Changing a nanobody interface against 5-hydroxyisourate hydrolase

The target is 5-hydroxyisourate hydrolase: MSQITSHVLDLSVGRPAAGVPLSLFKLDEIDQSKVTETIGRGVTNEDGRATDLVETNIVLKKGSYKLHFNLSSYFKGRGIKIFFPSADIIFVIEGTGEHYHIPLLLSPFGYSTYRGS

The starting binder is this nanobody: QVQLQESGGGLVQAGSSLRLACAATGSDLRIIAAGWYRQAPGKQRGMVAIIDHLDITEYADSVKGRFTISRDNAKNTVYLQMNSLKPEDTATYYCHALIEYLRGGKMHDNLYWGQGTQVTVSS

Modelled complex:
């Protein structure tokens, strides 16, 4: 199981958001606008889940990471005018090998996230 | 097994109020986000009201000012207070929720739909 997982849900239609590309990046600890490494990529499945962002034998080091969601193709495929072409969620990993679940909730006028279990 | 159960529907006169409830049943669960959706015969299911994990709410334009979504986390229940009902509000109302739950010592999340409850508003 990937150390980092996500679940994308479109509350506007009450459905999982399938086909959303994700990228996981390591960030510079001084300048968090700077990506220092691409950790992994994935696409949400029909249940809206991304479960293969990080190879199963990898334990991510302590530091700051960014999960990038490409929302453009999702919204275009549904004929929805794009206001948020992407979402970037920055979070901290303690480096102890614990699992992090970071869902993205889409609504008509915004998006939100939380740390899941 | 996690399930959602709607209640509170019925046949009422225009201008009346109803309160729908959607209870999540199961052990060691919490509702993260939820919504009410409605479907009239021959139409697609459409969003009515949603509430997220920070209690931020959004409403369809057709119900703003008349309907209020709320929840009681201690009871794992989401409510829809429907005031000033109109014949065009006639539909089957469905609850949909993202629920976190404990199974086998691990936390999981999943999406659930209720069975639906009928609301009929007569003129």
């Amino acid at each position: 199981m990937s150390q980092i997982t996500s679940h994308v849900l479109d509350l506007s239609v009450g459905r999982p958001a399938a086909g959303v590309p994700l990228s996981l990046f390591k960030l510079d600890e001084i300048d968090q606008s700077k990506v220092t490494e691409t950790i992994g990529r994935g696409v949400t499945n029909e249940d809206g889940r991304a479960t293969d962002l990080v190879e199963t034998n990898i334990v991510l080091k302590k530091g700051s990471y960014k999960l990038h969601f490409n929302l453009s193709s999702y919204f275009k495929g549904r004929g929805i005018k794009i206001f948020f072409p992407s979402a970037d969620i920055i979070f901290v990993i303690e480096g102890t090998g614990e699992h992090y679940h970071i869902p993205l909730l889409l609504s008509p006028f915004g998006y939100s996230t939380y740390r899941g279990s | 097994q996690v399930q959602l159960q709607e209640s509170g529907g019925g046949l009422v006169q225009a201008g009346s109020s109803l309160r729908l409830a959607c209870a999540a049943t199961g052990s060691d669960l919490r509702i993260i986000a939820a919504g009410w959706y409605r479907q009239a015969p021959g139409k697609q299911r459409g969003m009515v009201a949603i509430i997220d994990h920070l209690d931020i709410t959004e409403y369809a334009d057709s119900v703003k000012g008349r309907f209020t979504i709320s929840r009681d986390n201690a009871k794992n229940t989401v409510y829809l207070q429907m005031n000033s009902l109109k014949p065009e509000d006639t539909a089957t109302y469905y609850c949909h929720a993202l629920i976190e739950y404990l199974r086998g010592g691990k936390m999981h999340d999943n999406l659930y739909w209720g069975q639906g409850t009928q609301v009929t508003v007569s003129s």

The site spans several target strands and their neighboring loops. It offers nonpolar surface at L9, L11, L105, P108 and F109, a loop running through S12 and V13 to G14, a polar group formed by H7, R49 and H101, and a tail from Y114 to S117. Numbering is sequential along each chain and follows no antibody scheme. All structures and effects on binding here are computed, not measured.

Each design is made from the baseline, meaning the best design so far, and compared with it. Changes are always in the binder.

The first design combines H53I and D55G in CDR2 and scores about level with the starting baseline. H53 lies against target S112 and Y114 and hydrogen bonds to the backbone of T113, whereas isoleucine only grazes Y114. Position 55 has no lasting contact as either residue. The histidine's interactions seem dispensable, though the glycine could be masking a cost. Neither change is kept.

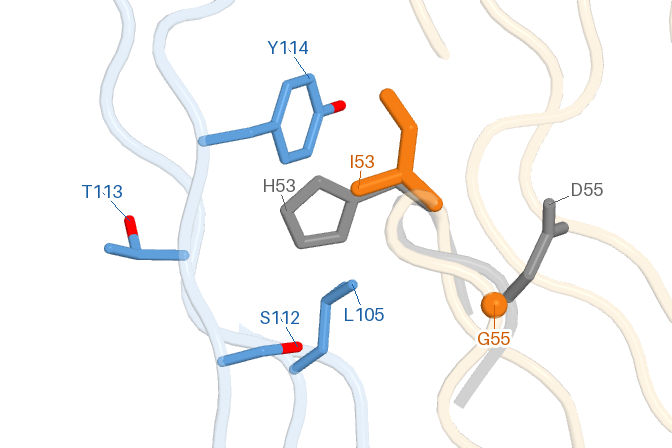
H53I and D55G near target S112, T113 and Y114, with old side chains in gray, new ones in orange and target residues in blue. These views use one predicted model apiece and draw its polar contacts as dashes; the discussion ignores those that don't recur across predictions.

With D109E in CDR3, the nanobody is about as likely to bind as before, by the model. Aspartate hydrogen bonds to target H7 and H101, and holds target R49 through a salt bridge and a hydrogen bond from its own backbone. Glutamate preserves all of this and adds packing against both histidines. The polar group apparently accepts an acid of either length, and D109 stays.

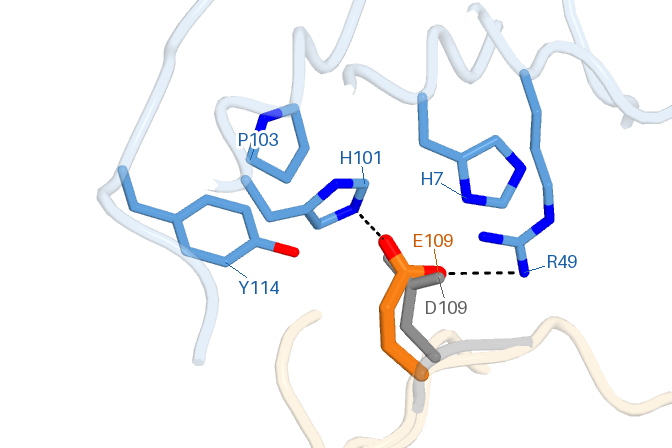
D109E among target H7, R49 and H101.

Pairing D109Y with N110D scores far below the baseline. Beforehand, D109 is bonded to target H7, R49 and H101, while N110 only brushes R49. Afterward the nanobody cannot be placed reliably, so there are no new contacts to read. Replacing a well-paired carboxylate with a bulky neutral ring is a plausible cause, but the two changes are not separated. Both are dropped.

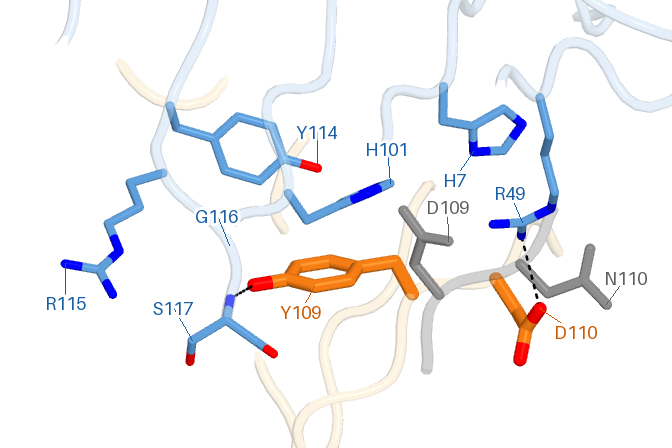
D109Y and N110D with target H7, R49, H101 and Y114.

H53L in CDR2 together with L111W in CDR3 makes binding less likely, by the model. Leucine at 53 still rests on target Y114 but gives up S112 and the bond to T113. At 111, tryptophan keeps target P16 and trades L9 for H7 and D47, while binder H96 picks up L9. The large indole may fit this spot less well than leucine, although either change could be responsible. The baseline stands.

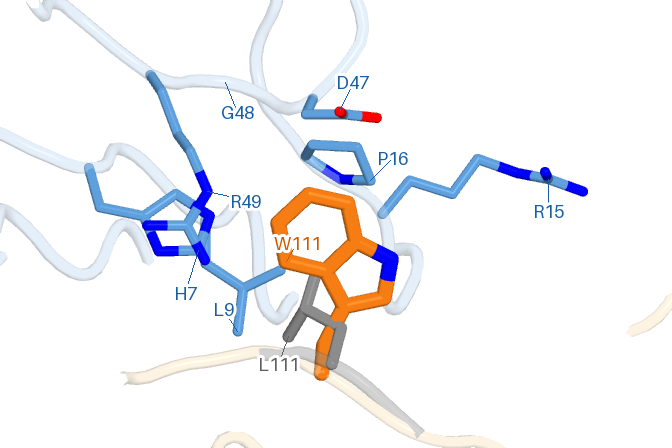
L111W beside target H7, L9, P16 and D47.

L111F on its own scores about the same as the baseline. Phenylalanine retains the leucine's contacts with target L9 and P16 and also reaches H7, which binder D109 now packs against too. There seems to be room for a modest ring, but the extra contact brings no clear benefit, so L111 remains.

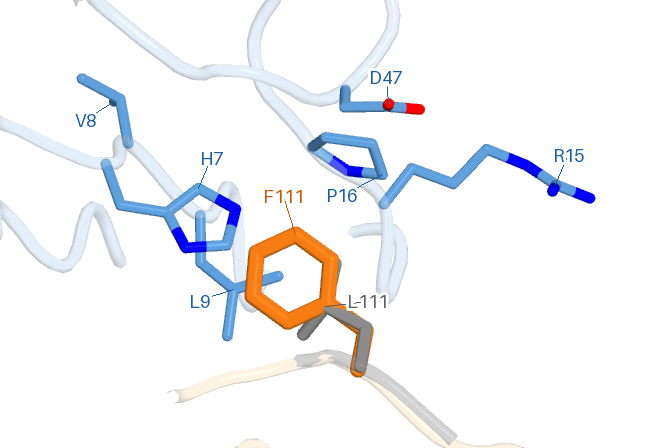
L111F beside target H7, L9 and P16.

Next comes L98F in CDR3, which scores above the baseline. Leucine touches target L9 and Y114. Phenylalanine keeps both and extends to target H7, P103 and L105, and binder E100 gains packing against target Y114. The likely explanation is that the broad, flat ring covers a largely nonpolar patch that leucine only partly fills. L98F is carried forward.

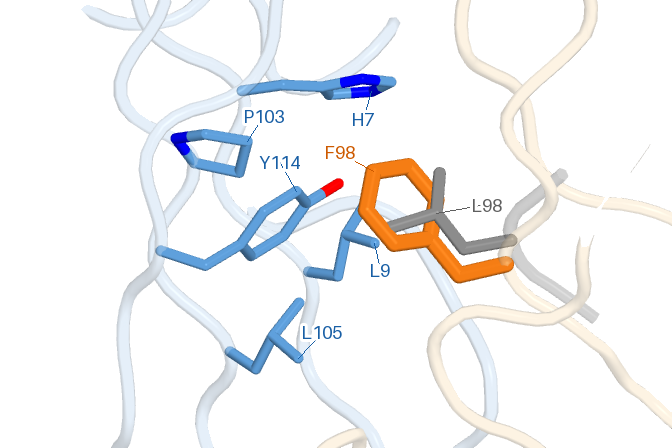
L98F with target H7, L9, P103, L105 and Y114.

R103S, also in CDR3, leaves the modelled chance of binding essentially unchanged. Neither arginine nor serine holds a contact with the target, which fits the indifference to size and charge. Binder E100 loses its packing against target Y114 at no evident cost. The baseline remains the L98F design.

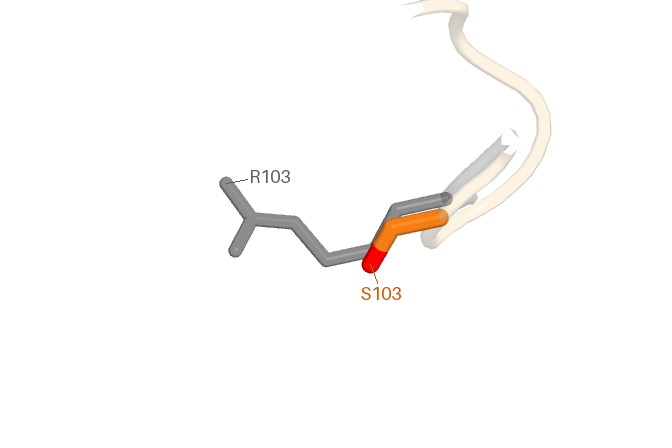
R103S, with no target residue near enough to be drawn.

The CDR2 change I50T scores below the baseline. Isoleucine sits against target L11 and S107, while threonine reaches only L11. Binder E58 also loses its hydrogen bonds to target S107 and the F109 backbone, and binder E100 stops packing against target Y114. A smaller, more polar side chain probably fills the space beside the target leucine less well. I50 is retained.

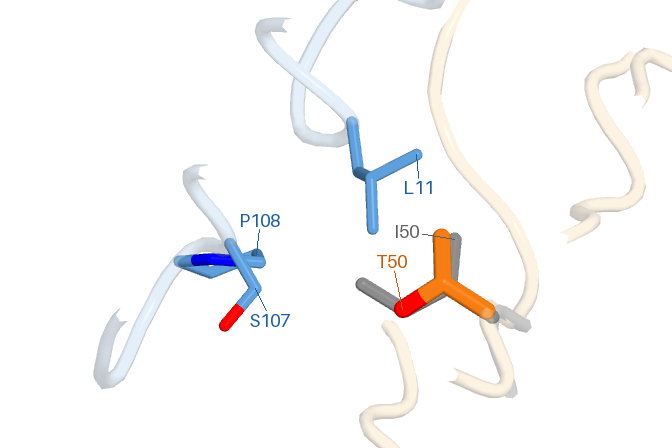
I50T facing target L11, S107 and P108.

With E100L in CDR3, the design is far less likely to bind, by the model. Glutamate both hydrogen bonds to and lies against target Y114, but leucine makes only glancing contact with Y114 and G116. Binder H53 also comes away from target S112, and binder M107 from target S117. This suggests that the target's tail needs a polar partner here, a role that a hydrocarbon side chain cannot fill. E100 stays.

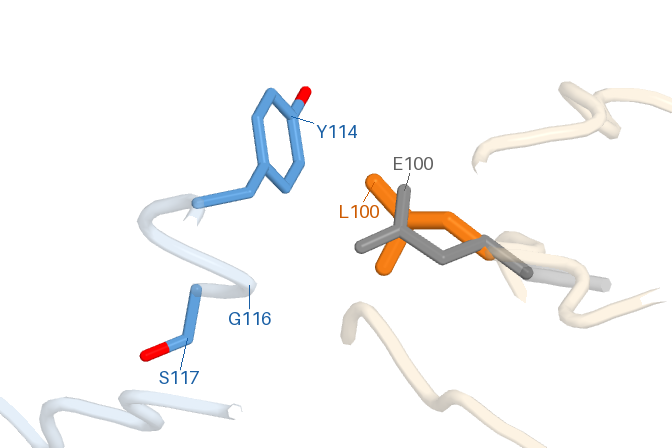
E100L next to target Y114, G116 and S117.

Combining I99S and R103S in CDR3 gives a design that scores above the baseline. Neither position has a persistent target contact before or after, and elsewhere packing is only lost, between binder H53 and target S112 and between binder E100 and target Y114. The contacts therefore do not explain the gain. Since R103S alone makes no difference, I99S probably matters, by itself or in combination, perhaps through the shape of the loop. Both changes join L98F in the baseline.

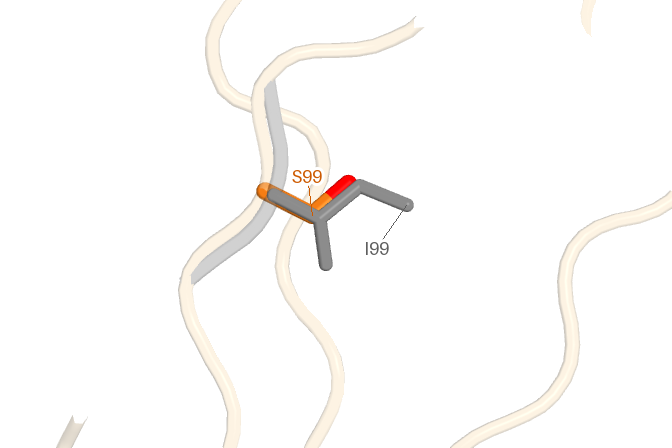
I99S, with no target residue within drawing distance.

I50S scores far below this new baseline. Isoleucine's packing against target L11 and S107 disappears, and serine finds no stable contact to replace it. Binder E58 loses its hold on target F109 and binder M47 leaves target P108, although binder H53 gains packing against target S112 and T113. Isoleucine, threonine and serine now form a consistent series, in which less nonpolar bulk at 50 goes with a poorer prediction. The change is discarded.

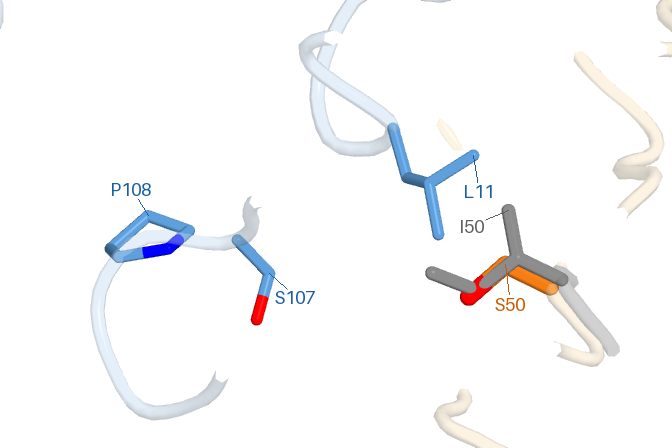
I50S facing target L11, S107 and P108.

F98W and D109R together leave the nanobody much less likely to bind, by the model. Tryptophan keeps target H7 and L9 and hydrogen bonds to Y114, but lacks the phenylalanine's packing against P103, L105 and Y114. Arginine retains the backbone bond to target R49, leans on H101 and bonds to the S117 backbone. It loses the salt bridge and the hydrogen bonds to both target histidines, and it puts a positive charge near R49. Poorer ring fit and charge reversal could each contribute, and neither change is kept.

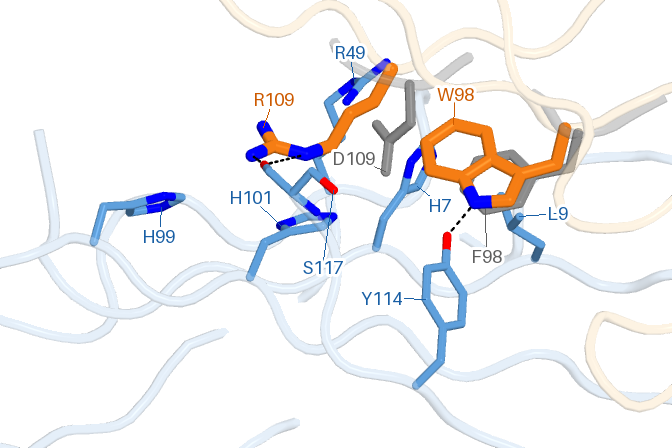
F98W and D109R with target H7, L9, R49, H101, Y114 and S117.

H96Y, at the start of CDR3, is more likely to bind than the baseline, by the model. Histidine touches target G14 and hydrogen bonds to its backbone. Tyrosine still touches G14, but it packs against target L11 and bonds to that backbone instead. Binder framework residue Y37 shifts its packing from target G14 to S12 and gains bonds to the S12 and V13 backbones, while binder M47 loses target S12 and P108. The two tyrosines appear to suit this loop, offering hydroxyls to its main chain and rings to pack against it. H96Y enters the baseline.

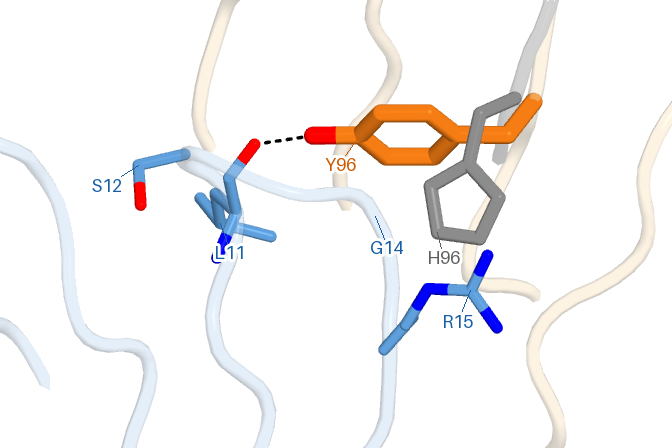
H96Y along target L11, S12, G14 and R15.

E58Q in CDR2 plus K106R in CDR3 scores on a par with the baseline. Glutamate rests against target P108 and F109. Glutamine keeps the F109 packing and hydrogen bonds to target S107 and the F109 backbone. Arginine at 106 just skims target M1, where lysine has no regular contact, and binder R45 ends up near the like charge of target R15. The new bonds may be worth little, or may be offset by that repulsion. Neither change is adopted.

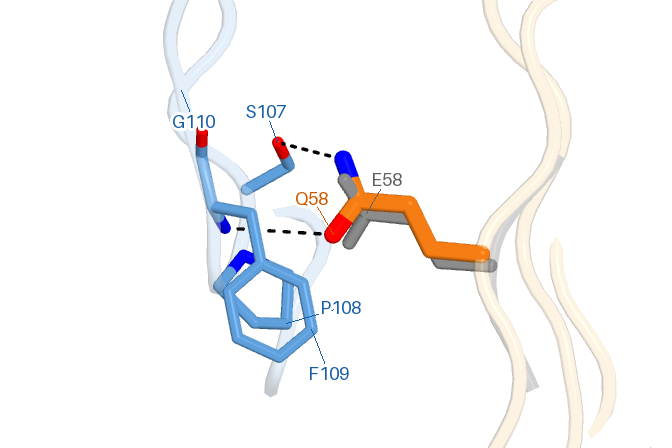
E58Q near target S107, P108 and F109.

The CDR1 change A33G makes binding neither clearly more nor less likely, by the model. Alanine packs against target L11, which glycine hardly reaches, while binder F98 regains contact with target Y114. The methyl group seems to contribute little overall, and the baseline keeps A33.

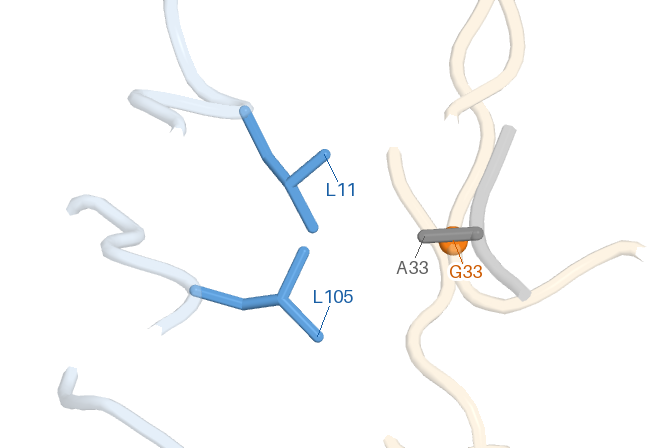
A33G beside target L11 and L105.

I32D in CDR1 with K106H in CDR3 scores far below the baseline. Isoleucine lies against target Y114, and aspartate keeps that contact and adds a hydrogen bond. Position 106 has no sustained contact either way. Binder I50 and E58 both lose target P108, while binder F98, E100 and L111 gain target P103, G116 and R15, respectively. Partly burying a charge against an aromatic ring may cost more than the hydrogen bond returns, though I32D is not tested alone. Both changes are dropped.

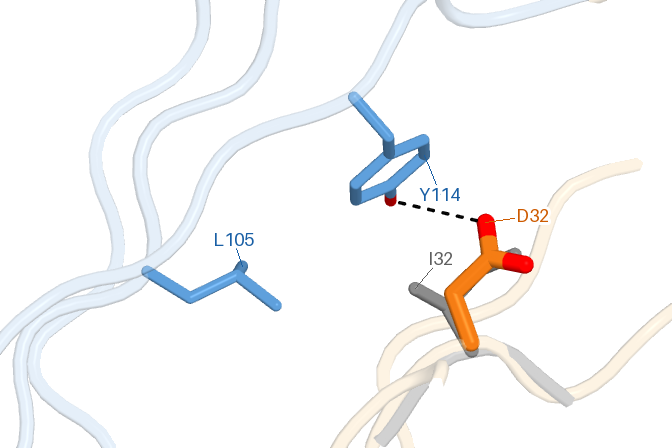
I32D with target L105 and Y114.

The best design overall carries H96Y, L98F, I99S and R103S. It scores far above the starting nanobody, and its interface is predicted with confidence.

Its sequence is: QVQLQESGGGLVQAGSSLRLACAATGSDLRIIAAGWYRQAPGKQRGMVAIIDHLDITEYADSVKGRFTISRDNAKNTVYLQMNSLKPEDTATYYCYAFSEYLSGGKMHDNLYWGQGTQVTVSS

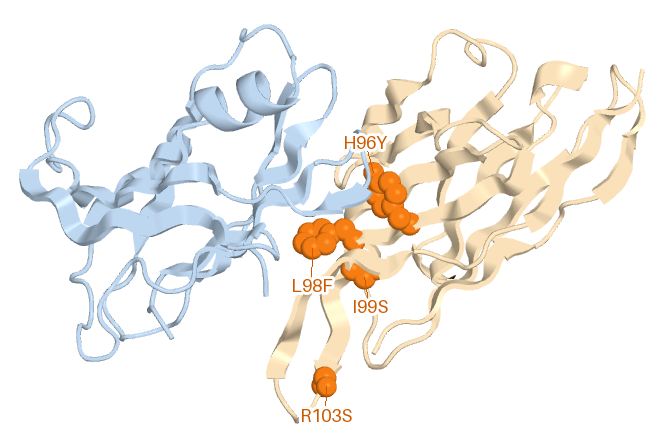
The whole final complex, with the target in pale blue, the binder in pale orange and side chains that differ from the start as orange spheres.

Against this target, the predictions favor aromatic rings at two binder positions. Phenylalanine at 98 covers target H7, L9 and L105, and tyrosine at 96 works with binder Y37 along target L11 to G14. They also favor nonpolar bulk at 50, with isoleucine against target L11, and probably isoleucine at 32 against target Y114. Leucine or phenylalanine serves at 111, over target L9.

The polar parts of the site are predicted to prefer acids: glutamate at binder 100 for the target's tail, and aspartate or glutamate at binder 109 for target H7, R49 and H101. Serines at binder 99 and 103 are favored as a pair despite making no steady contact, while positions 33, 53 and 58 tolerate some variation.

The predictions argue against small polar residues at binder 50 and leucine at 100. With less certainty, because these come in paired changes, they also disfavor losing the acid at 109, placing aspartate at 32, and enlarging 98 or 111 to tryptophan. An added contact or hydrogen bond is often not enough to improve the prediction, so the side chain's size and polarity need to match the patch it faces.